Designing an antibody Fv against a MoaD/ThiS family protein

The target is a MoaD/ThiS family protein from Candidatus Verstraetearchaeota: MGKVTVKFYQDIRDAAGVPSVEIEIEGPTPLTFFLENLAGRFERLKPLLGSLQTERAAAIVLVNGRAPIPISSAVLVGGEEISILPMVEGG

The starting heavy and light chains, each numbered sequentially: VH: EVQLQESGPSLVKPSQTLSLTCSVTGDSITIDIDNWIRKFPGNKLEYMGYIVGENYTRYNPSLESRISITRDTSKNQYYLQLNSVTTEDTATYFCARVSLYTRRHYWGQGTTLTVSS VL: QAVVTQESALTTSPGETVTLTCRSSTGAVTTSNHANWVQEKPDHLFTGLIGGTSRRLPGVPARFSGSLIGDKAALTITGAQTEDEAIYFCALYDGTVWVFGGGTKLTVL

Here is the predicted structure of the unmutated complex.
């Protein structure tokens, strides 16, 4: 059993309605599957979260401060902190 | 309060590599976007690029073959490396941080670099 | 890259409303360009004012507002103050990085 913490920033935080959420996972979970499940919990984030596996991603995803490149390369095992950041807030 | 300070050489010869450091004090707790901007003689600004987290970078396409931005979170510093400089790289270089938690923007005081033989 | 064009200079008086504009060579400025406005005072004192077209950054006086007017991004100062004399830059996001305009020198006298 393991917990994954998701932190939301800027407009993404506003759409989520909370600054963070903890989600339990039952074993090794591909990040992409985790994000699909997260989209089911946060309806206002569905378009954004659906974009993350495309070339038109609207957000940056960090796992423990590092971007997985590609995003499909990450597998969560519990204890990770996921940060979801807007792509265009730089500058 | 949060302060940014640029440091590095004031003079570099053509074809060499410029290396600058941005030191940040007063804030190291949140996820931030760390930027480099330069101001040329004649008051033109150019956005150079940014780093988020340990490894997510985006660069101005005009510089992409020569630029590298990195960070060391343990020192609360981030870095600019610009390869193969020419006299056209003479400018005042600024670091700037965007706090994604507070939405505040912080600018350094700038450091002037001259590229000359 | 786009060319971002601003008025080179504008003059106003204390208490007056002045609007600075920011135009892109590639077409109309939209919210997708996330216009930013930055103030520069001597010596190299940069202060962010507006992000995301119209979002006033924390600590910025309420007299500053950002908008789209026609095909341009705009910074409006409602009731200009003498301390607002400065150079104002806009930056437009092109999908990868920001492109700065040439800056507008605002004189308040």
């Amino acid at each position: 059993m393991g917990k994954v913490t998701v932190k939301f920033y800027q407009d993404i935080r506003d759409a989520a309605g909370v600054p963070s959420v903890e989600i339990e996972i039952e074993g090794p979970t591909p990040l992409t599957f985790f994000l699909e499940n997260l989209a089911g919990r946060f309806e206002r984030l569905k378009p954004l979260l659906g974009s993350l596996q495309t070339e038109r991603a609207a957000a940056i995803v960090l796992v423990n401060g590092r971007a997985p490149i590609p995003i499909s390369s990450a597998v969560l095992v519990g204890g990770e902190e996921i940060s979801i950041l807007p792509m265009v807030e730089g500058g | 309060e949060v302060q940014l300070q640029e440091s590095g050489p004031s003079l570099v010869k053509p074809s060499q590599t410029l290396s600058l450091t941005c030191s940040v004090t007063g804030d190291s707790i949140t996820i931030d976007i760390d930027n480099w901007i330069r101001k040329f003689p004649g008051n033109k600004l150019e956005y150079m690029g940014y780093i988020v987290g340990e490894n997510y970078t985006r660069y101005n396409p005009s510089l992409e073959s020569r630029i590298s931005i990195t960070r060391d979170t343990s020192k609360n510093q981030y870095y600019l490396q610009l390869n193969s400089v020419t006299t056209e790289d003479t400018a005042t270089y600024f670091c700037a941080r965007v706090s994604l938690y507070t939405r505040r923007h912080y600018w350094g005081q700038g450091t002037t670099l001259t590229v000359s033989s | 890259q786009a060319v971002v064009t601003q008025e080179s200079a504008l003059t106003t008086s204390p208490g007056e409303t002045v609007t600075l504009t920011c135009r892109s060579s590639t077409g109309a400025v939209t919210t997708s360009n996330h216009a930013n406005w930055v103030q520069e005072k001597p010596d190299h004192l940069f202060t962010g004012l507006i992000g995301g077209t119209s979002r006033r950054l924390p600590g910025v006086p309420a007299r500053f507002s950002g908008s789209l007017i026609g095909d341009k991004a705009a910074l409006t100062i409602t009731g200009a103050q003498t301390e607002d004399e400065a150079i104002y830059f806009c930056a437009l996001y092109d999908g990868t990085v920001w492109v700065f305009g040439g800056g507008t020198k605002l004189t308040v006298l």

All structures and binding effects described here are computed predictions, not measurements.

1. Problem: Heavy Y56 rests on target I60 and A67, while heavy L100 touches target Y9, Q10 and L85 and hydrogen-bonds to Q10 through its backbone. What does heavy Y56F/L100V do? Solution: It is predicted to improve binding greatly and becomes the parent sequence. F56 adds target M87, V100 keeps Y9 and L85 but releases Q10, and heavy V52 reaches I60. Closer hydrophobic packing may be responsible, though neither change can be credited alone.

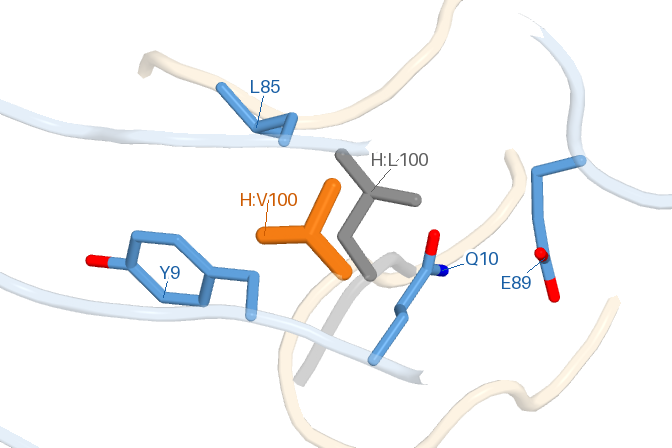
Heavy L100V, with the old side chain gray, the new one orange, and target Y9, Q10, L85 and E89 blue. These views use one predicted model apiece and draw its polar contacts as dashes; the text goes by what most predictions agree on, which may be fewer bonds.

2. Problem: Heavy F56 contacts target I60, A67 and M87, and light Y93 contacts target V88. How does heavy F56Y/light Y93F fare? Solution: It comes out behind in the prediction and is dropped. Both rings keep their partners, so their contacts do not explain the result. Elsewhere, light N36 loses a hydrogen bond to the backbone of target G91, although other contacts form.

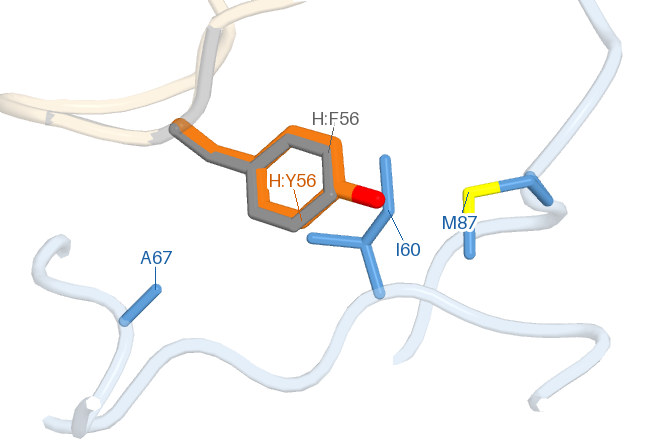
Heavy F56Y beside target I60, A67 and M87.

3. Problem: Heavy V100 lies against target Y9 and L85, and heavy F56 against target I60, A67 and M87. What follows from heavy F56L/V100T? Solution: The modelled interface deteriorates, and the parent sequence stays. L56 loses M87, while T100 keeps its neighbors and adds target Q10. Leucine's shorter reach may be the cost, or threonine's hydroxyl may suit this nonpolar patch poorly.

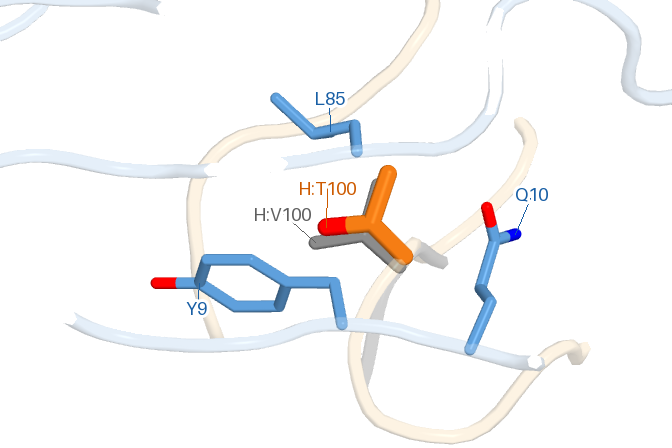
Heavy V100T beside target Y9, Q10 and L85.

4. Problem: Heavy Y101, in CDR-H3, has no lasting contact with the target. What happens with heavy Y101E? Solution: The change is predicted to stabilize the complex and is carried forward. E101 forms a salt bridge with R13 on a target helix. Since nothing else is altered, pairing these opposite charges is the likely benefit.

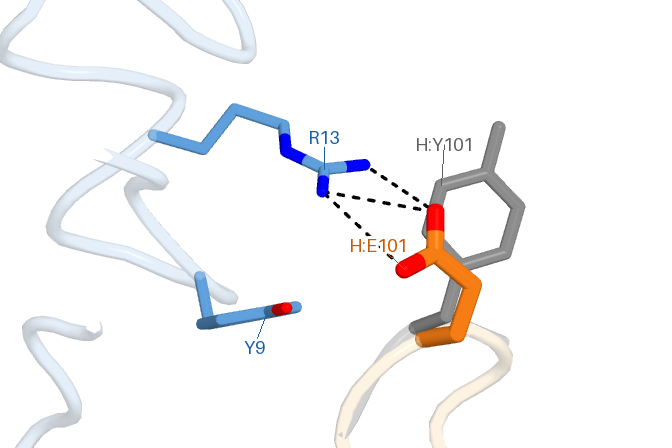
Heavy Y101E near target Y9 and R13.

5. Problem: Heavy E54, in CDR-H2, leans on target R66, forms a salt bridge with it, and shares a backbone hydrogen bond with target G65. How does heavy E54D compare? Solution: It is about level by the score and is not adopted. The shorter D54 loses the salt bridge but still touches R66 and bonds to G65, suggesting that this charge pair contributes little.

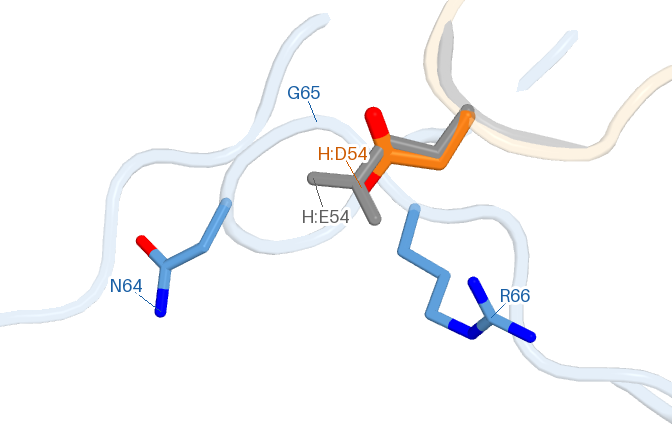
Heavy E54D beside target N64, G65 and R66.

6. Problem: Heavy G53 only grazes target L62 and G65, as heavy R58 does target M87. What comes of heavy G53R/R58M? Solution: The pair is far inferior by the score and is discarded. R53 presses on L62 and G65, M58 has no stable partner, and heavy V52 loses target I60 and L85. A bulky residue replacing glycine may push CDR-H2 off the target's strands, though R58M could contribute.

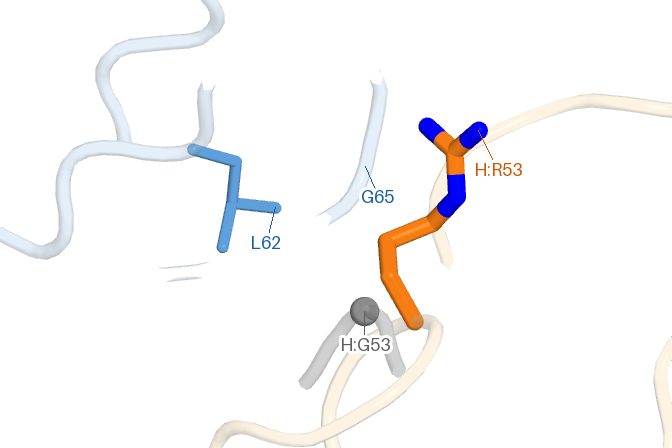
Heavy G53R beside target L62 and G65.

7. Problem: Heavy I31 sits against target Y9 and L62, and heavy E101 pairs with target R13. What is the effect of heavy I31R/E101I? Solution: It is predicted to impair binding severely, so the parent sequence stands. The antibody cannot be placed reliably on the target, leaving its contacts unknown. Putting a charge on a hydrophobic patch while removing the partner of R13 is a plausible cause.

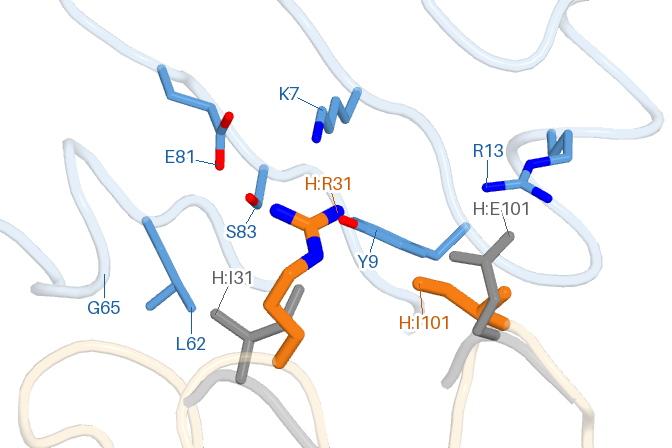
Heavy I31R/E101I laid onto the parent sequence's pose, near target K7, Y9, R13, L62 and E81.

8. Problem: Heavy G53 lightly brushes target L62 and G65, and heavy S99 just reaches target Q10. Where does heavy G53P/S99P land? Solution: It comes out far behind in the prediction and is set aside. P53 remains in marginal contact, P99 holds nothing steadily, and heavy V52 again leaves target I60 and L85. Proline restricts the backbone and may distort either loop.

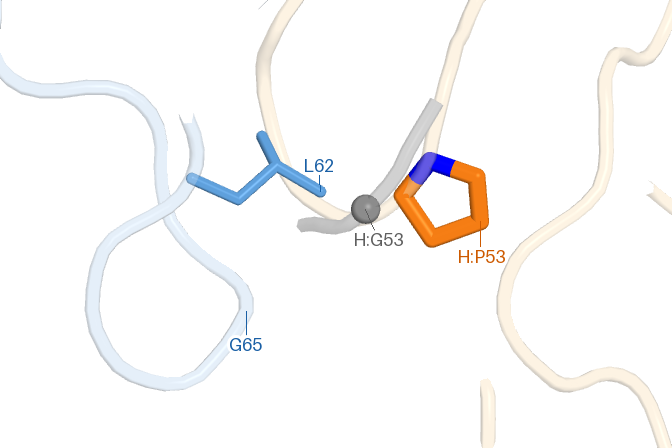
Heavy G53P near target L62 and G65.

9. Problem: Heavy N35 scarcely meets target G91, while heavy N55 touches target R66 and A67 and hydrogen-bonds to the A67 backbone. What does heavy N35Y/N55D bring? Solution: It is predicted to destabilize the complex and is not kept. Y35 bonds to the backbone of target G90. D55 gains a salt bridge to R66 and keeps its hydrogen bond, but stops packing against A67. The contacts give no clear explanation; perhaps the new polar pairs fail to repay the cost of shedding water.

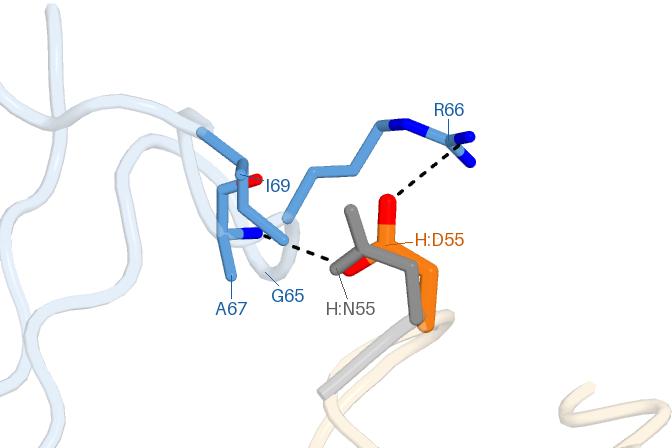
Heavy N55D among target G65, R66, A67 and I69.

10. Problem: Heavy I31 covers target Y9 and L62, and light N36 skims target G90. How does heavy I31K/light N36A perform? Solution: The modelled interface deteriorates, leaving the parent sequence in place. K31 trades its packing for a salt bridge with target E81, and A36 has no persistent contact. The hydrophobic contact may be worth more than the charge pair, although the light chain change could share the cost.

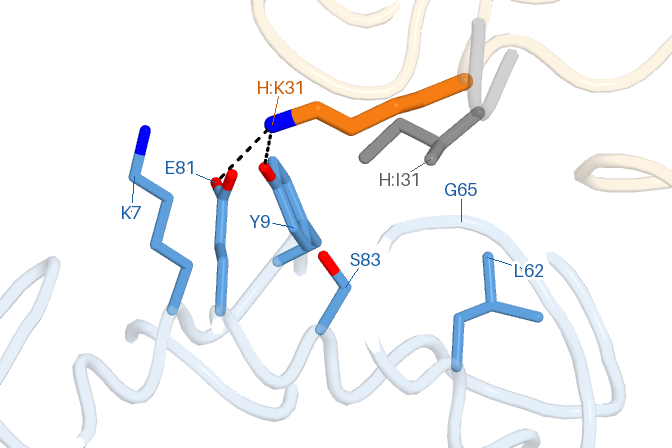
Heavy I31K near target K7, Y9, L62 and E81.

11. Problem: Heavy I33, in CDR-H1, contacts target E89, and heavy S99 sits at the fringe of target Q10. What results from heavy I33F/S99N? Solution: It comes out ahead in the prediction and becomes the parent sequence. F33 spans target I60 and E89. N99 has no steady partner, but beside it heavy V98 gains E89 and heavy V100 forms a backbone hydrogen bond to Q10. The larger ring may fill spare room, N99 may reposition CDR-H3, or both.

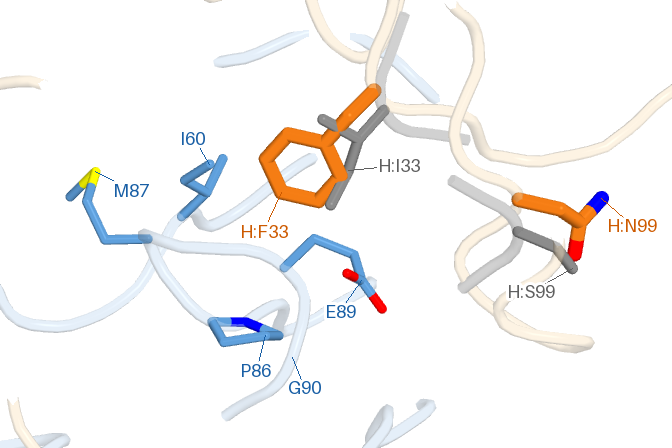
Heavy I33F/S99N with target I60, P86, M87, E89 and G90.

12. Problem: Heavy F33 touches target I60 and E89, and heavy V100 touches target Y9, Q10 and L85. What does heavy F33I/V100L do here? Solution: It is inferior by the score and is dropped. I33 and heavy Y50 both lose I60, while L100 loses Y9 but keeps the backbone bond to Q10. Thinner packing over the target's strands is the probable reason.

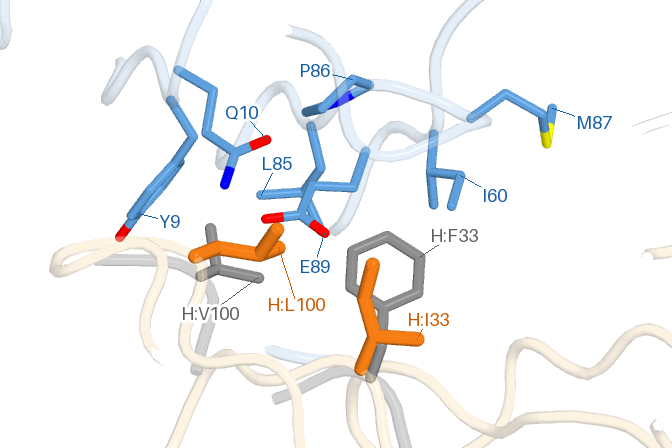
Heavy F33I/V100L with target Y9, Q10, I60, L85 and E89.

13. Problem: Heavy E54 and N55 both touch target R66 and hydrogen-bond to the target backbone at G65 and A67, respectively. How does heavy E54Q/N55I turn out? Solution: It is predicted to impair binding, and the parent sequence is retained. Q54 replaces the R66 salt bridge with a hydrogen bond and loses G65. I55 lies against R66 and target I69, but its side chain cannot bond to A67. Losing the original backbone links may matter, even though heavy G53 gains one to A67.

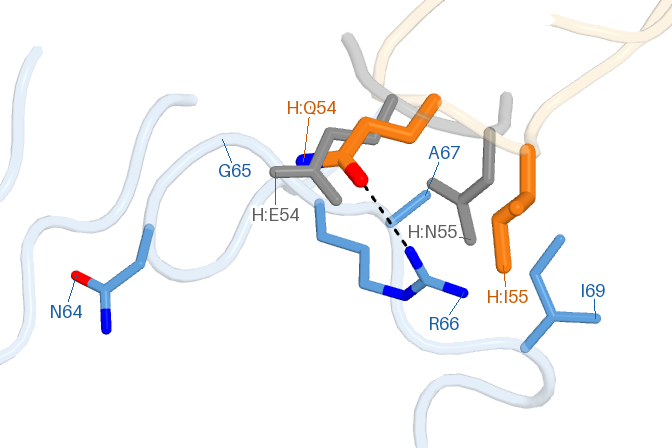
Heavy E54Q/N55I along target N64, G65, R66, A67 and I69.

14. Problem: Heavy G53 makes glancing contact with target L62 and G65, and heavy F56 rests on target I60, A67 and M87. What follows from heavy G53V/F56L? Solution: The modelled interface deteriorates sharply, and neither change is kept. V53 packs against L62 and G65, but L56 loses M87, heavy Y50 and V52 lose I60, and heavy E54 loses its bond to G65. Valine may wedge the loop away while leucine covers less surface.

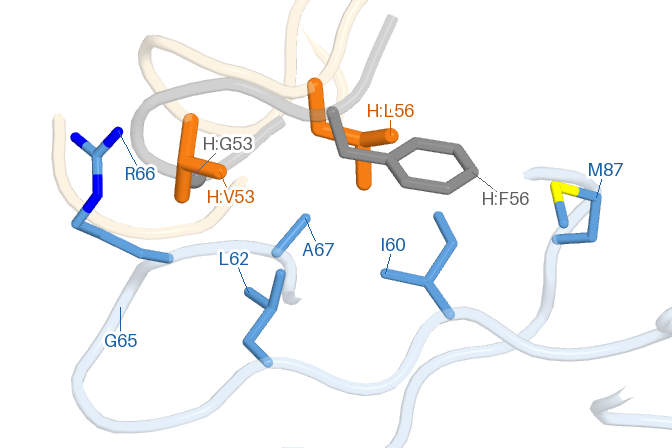
Heavy G53V/F56L with target I60, L62, G65, A67 and M87.

15. Problem: Heavy G53 has only faint contact with target L62 and G65, as light R55 has with target E89. What about heavy G53P/light R55H? Solution: This step comes out behind in the prediction and is discarded. P53 adds no packing, and H55 merely brushes target D11. Heavy V52 loses target I60, and heavy E54 its salt bridge to target R66, which suggests that proline shifts CDR-H2.

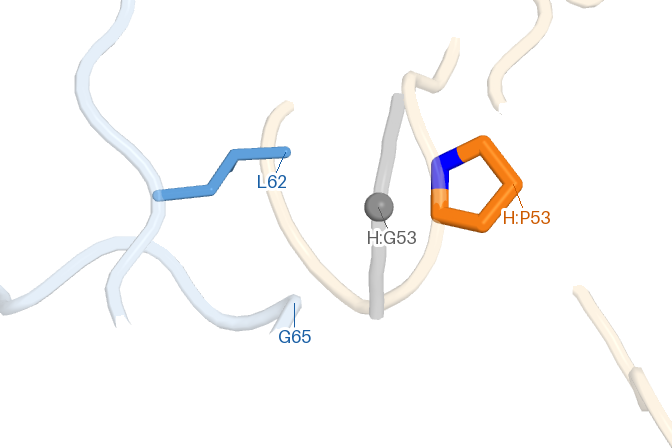
Heavy G53P beside target L62 and G65.

16. Problem: Heavy F56 still meets target I60, A67 and M87. What does heavy F56Y do alone? Solution: Predicted binding is essentially unchanged, so F56 stays. Y56 makes the same contacts, implying that the hydroxyl matters little. This hints that heavy L100V drives the gain in step 1 and light Y93F the loss in step 2, though the parent sequence differs.

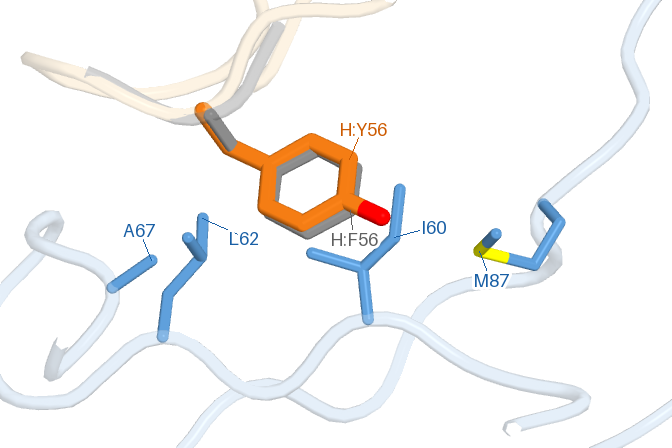
Heavy F56Y with target I60, L62, A67 and M87.

17. Problem: Heavy E101 forms a salt bridge with target R13. How does heavy E101D compare? Solution: The two come out about even in the prediction, and E101 remains. D101 preserves the bridge and also touches target Y9. Negative charge appears to count for more here than side-chain length.

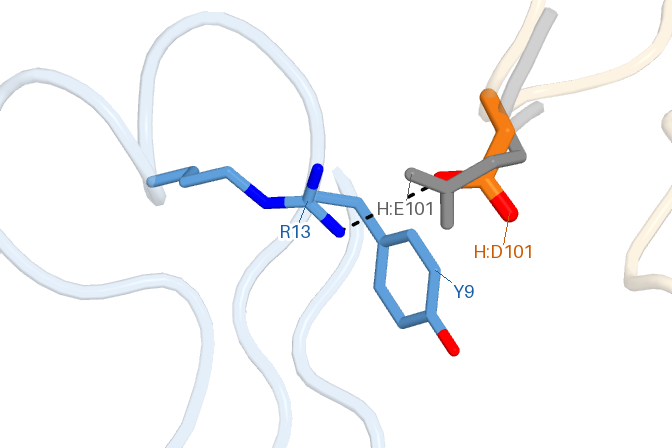
Heavy E101D near target Y9 and R13.

The best design, from step 11, carries heavy I33F/Y56F/S99N/L100V/Y101E with an unchanged light chain and is far superior to the start by the score: VH: EVQLQESGPSLVKPSQTLSLTCSVTGDSITIDFDNWIRKFPGNKLEYMGYIVGENFTRYNPSLESRISITRDTSKNQYYLQLNSVTTEDTATYFCARVNVETRRHYWGQGTTLTVSS VL: QAVVTQESALTTSPGETVTLTCRSSTGAVTTSNHANWVQEKPDHLFTGLIGGTSRRLPGVPARFSGSLIGDKAALTITGAQTEDEAIYFCALYDGTVWVFGGGTKLTVL

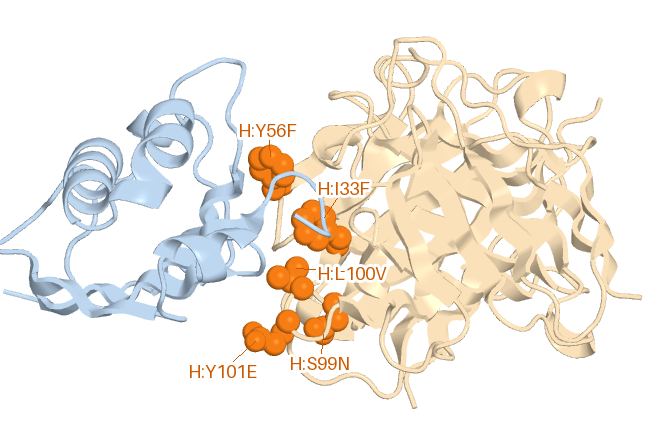
The whole final complex, with the target pale blue, the binder pale orange and side chains that differ from the start as orange spheres.

The predictions favor a binder that covers the target's hydrophobic strands and pairs with the charges on its helix. On the heavy chain, that means phenylalanine at 33 and either phenylalanine or tyrosine at 56, joining Y50 and V52 around target I60. It also means nonpolar I31 and compact V100 over target Y9 and L85, and an acid of either length at 101 facing target R13. Only the gain at 101 is isolated by a single change; F33 arrives together with N99.

In the confidently modelled final interface, heavy R103 pairs with target D11, and light H34, Y93 and W98 gather around target V88. Heavy E54 and N55 hydrogen-bond to the target backbone at G65 and A67, with aspartate also tolerated at 54.

The predictions disfavor replacing heavy G53, placing a positive charge at heavy 31, exchanging the ring at heavy 56 for leucine, and putting aspartate or isoleucine at heavy 55, although each warning rests on paired changes. A new salt bridge appears most useful when it costs no existing packing.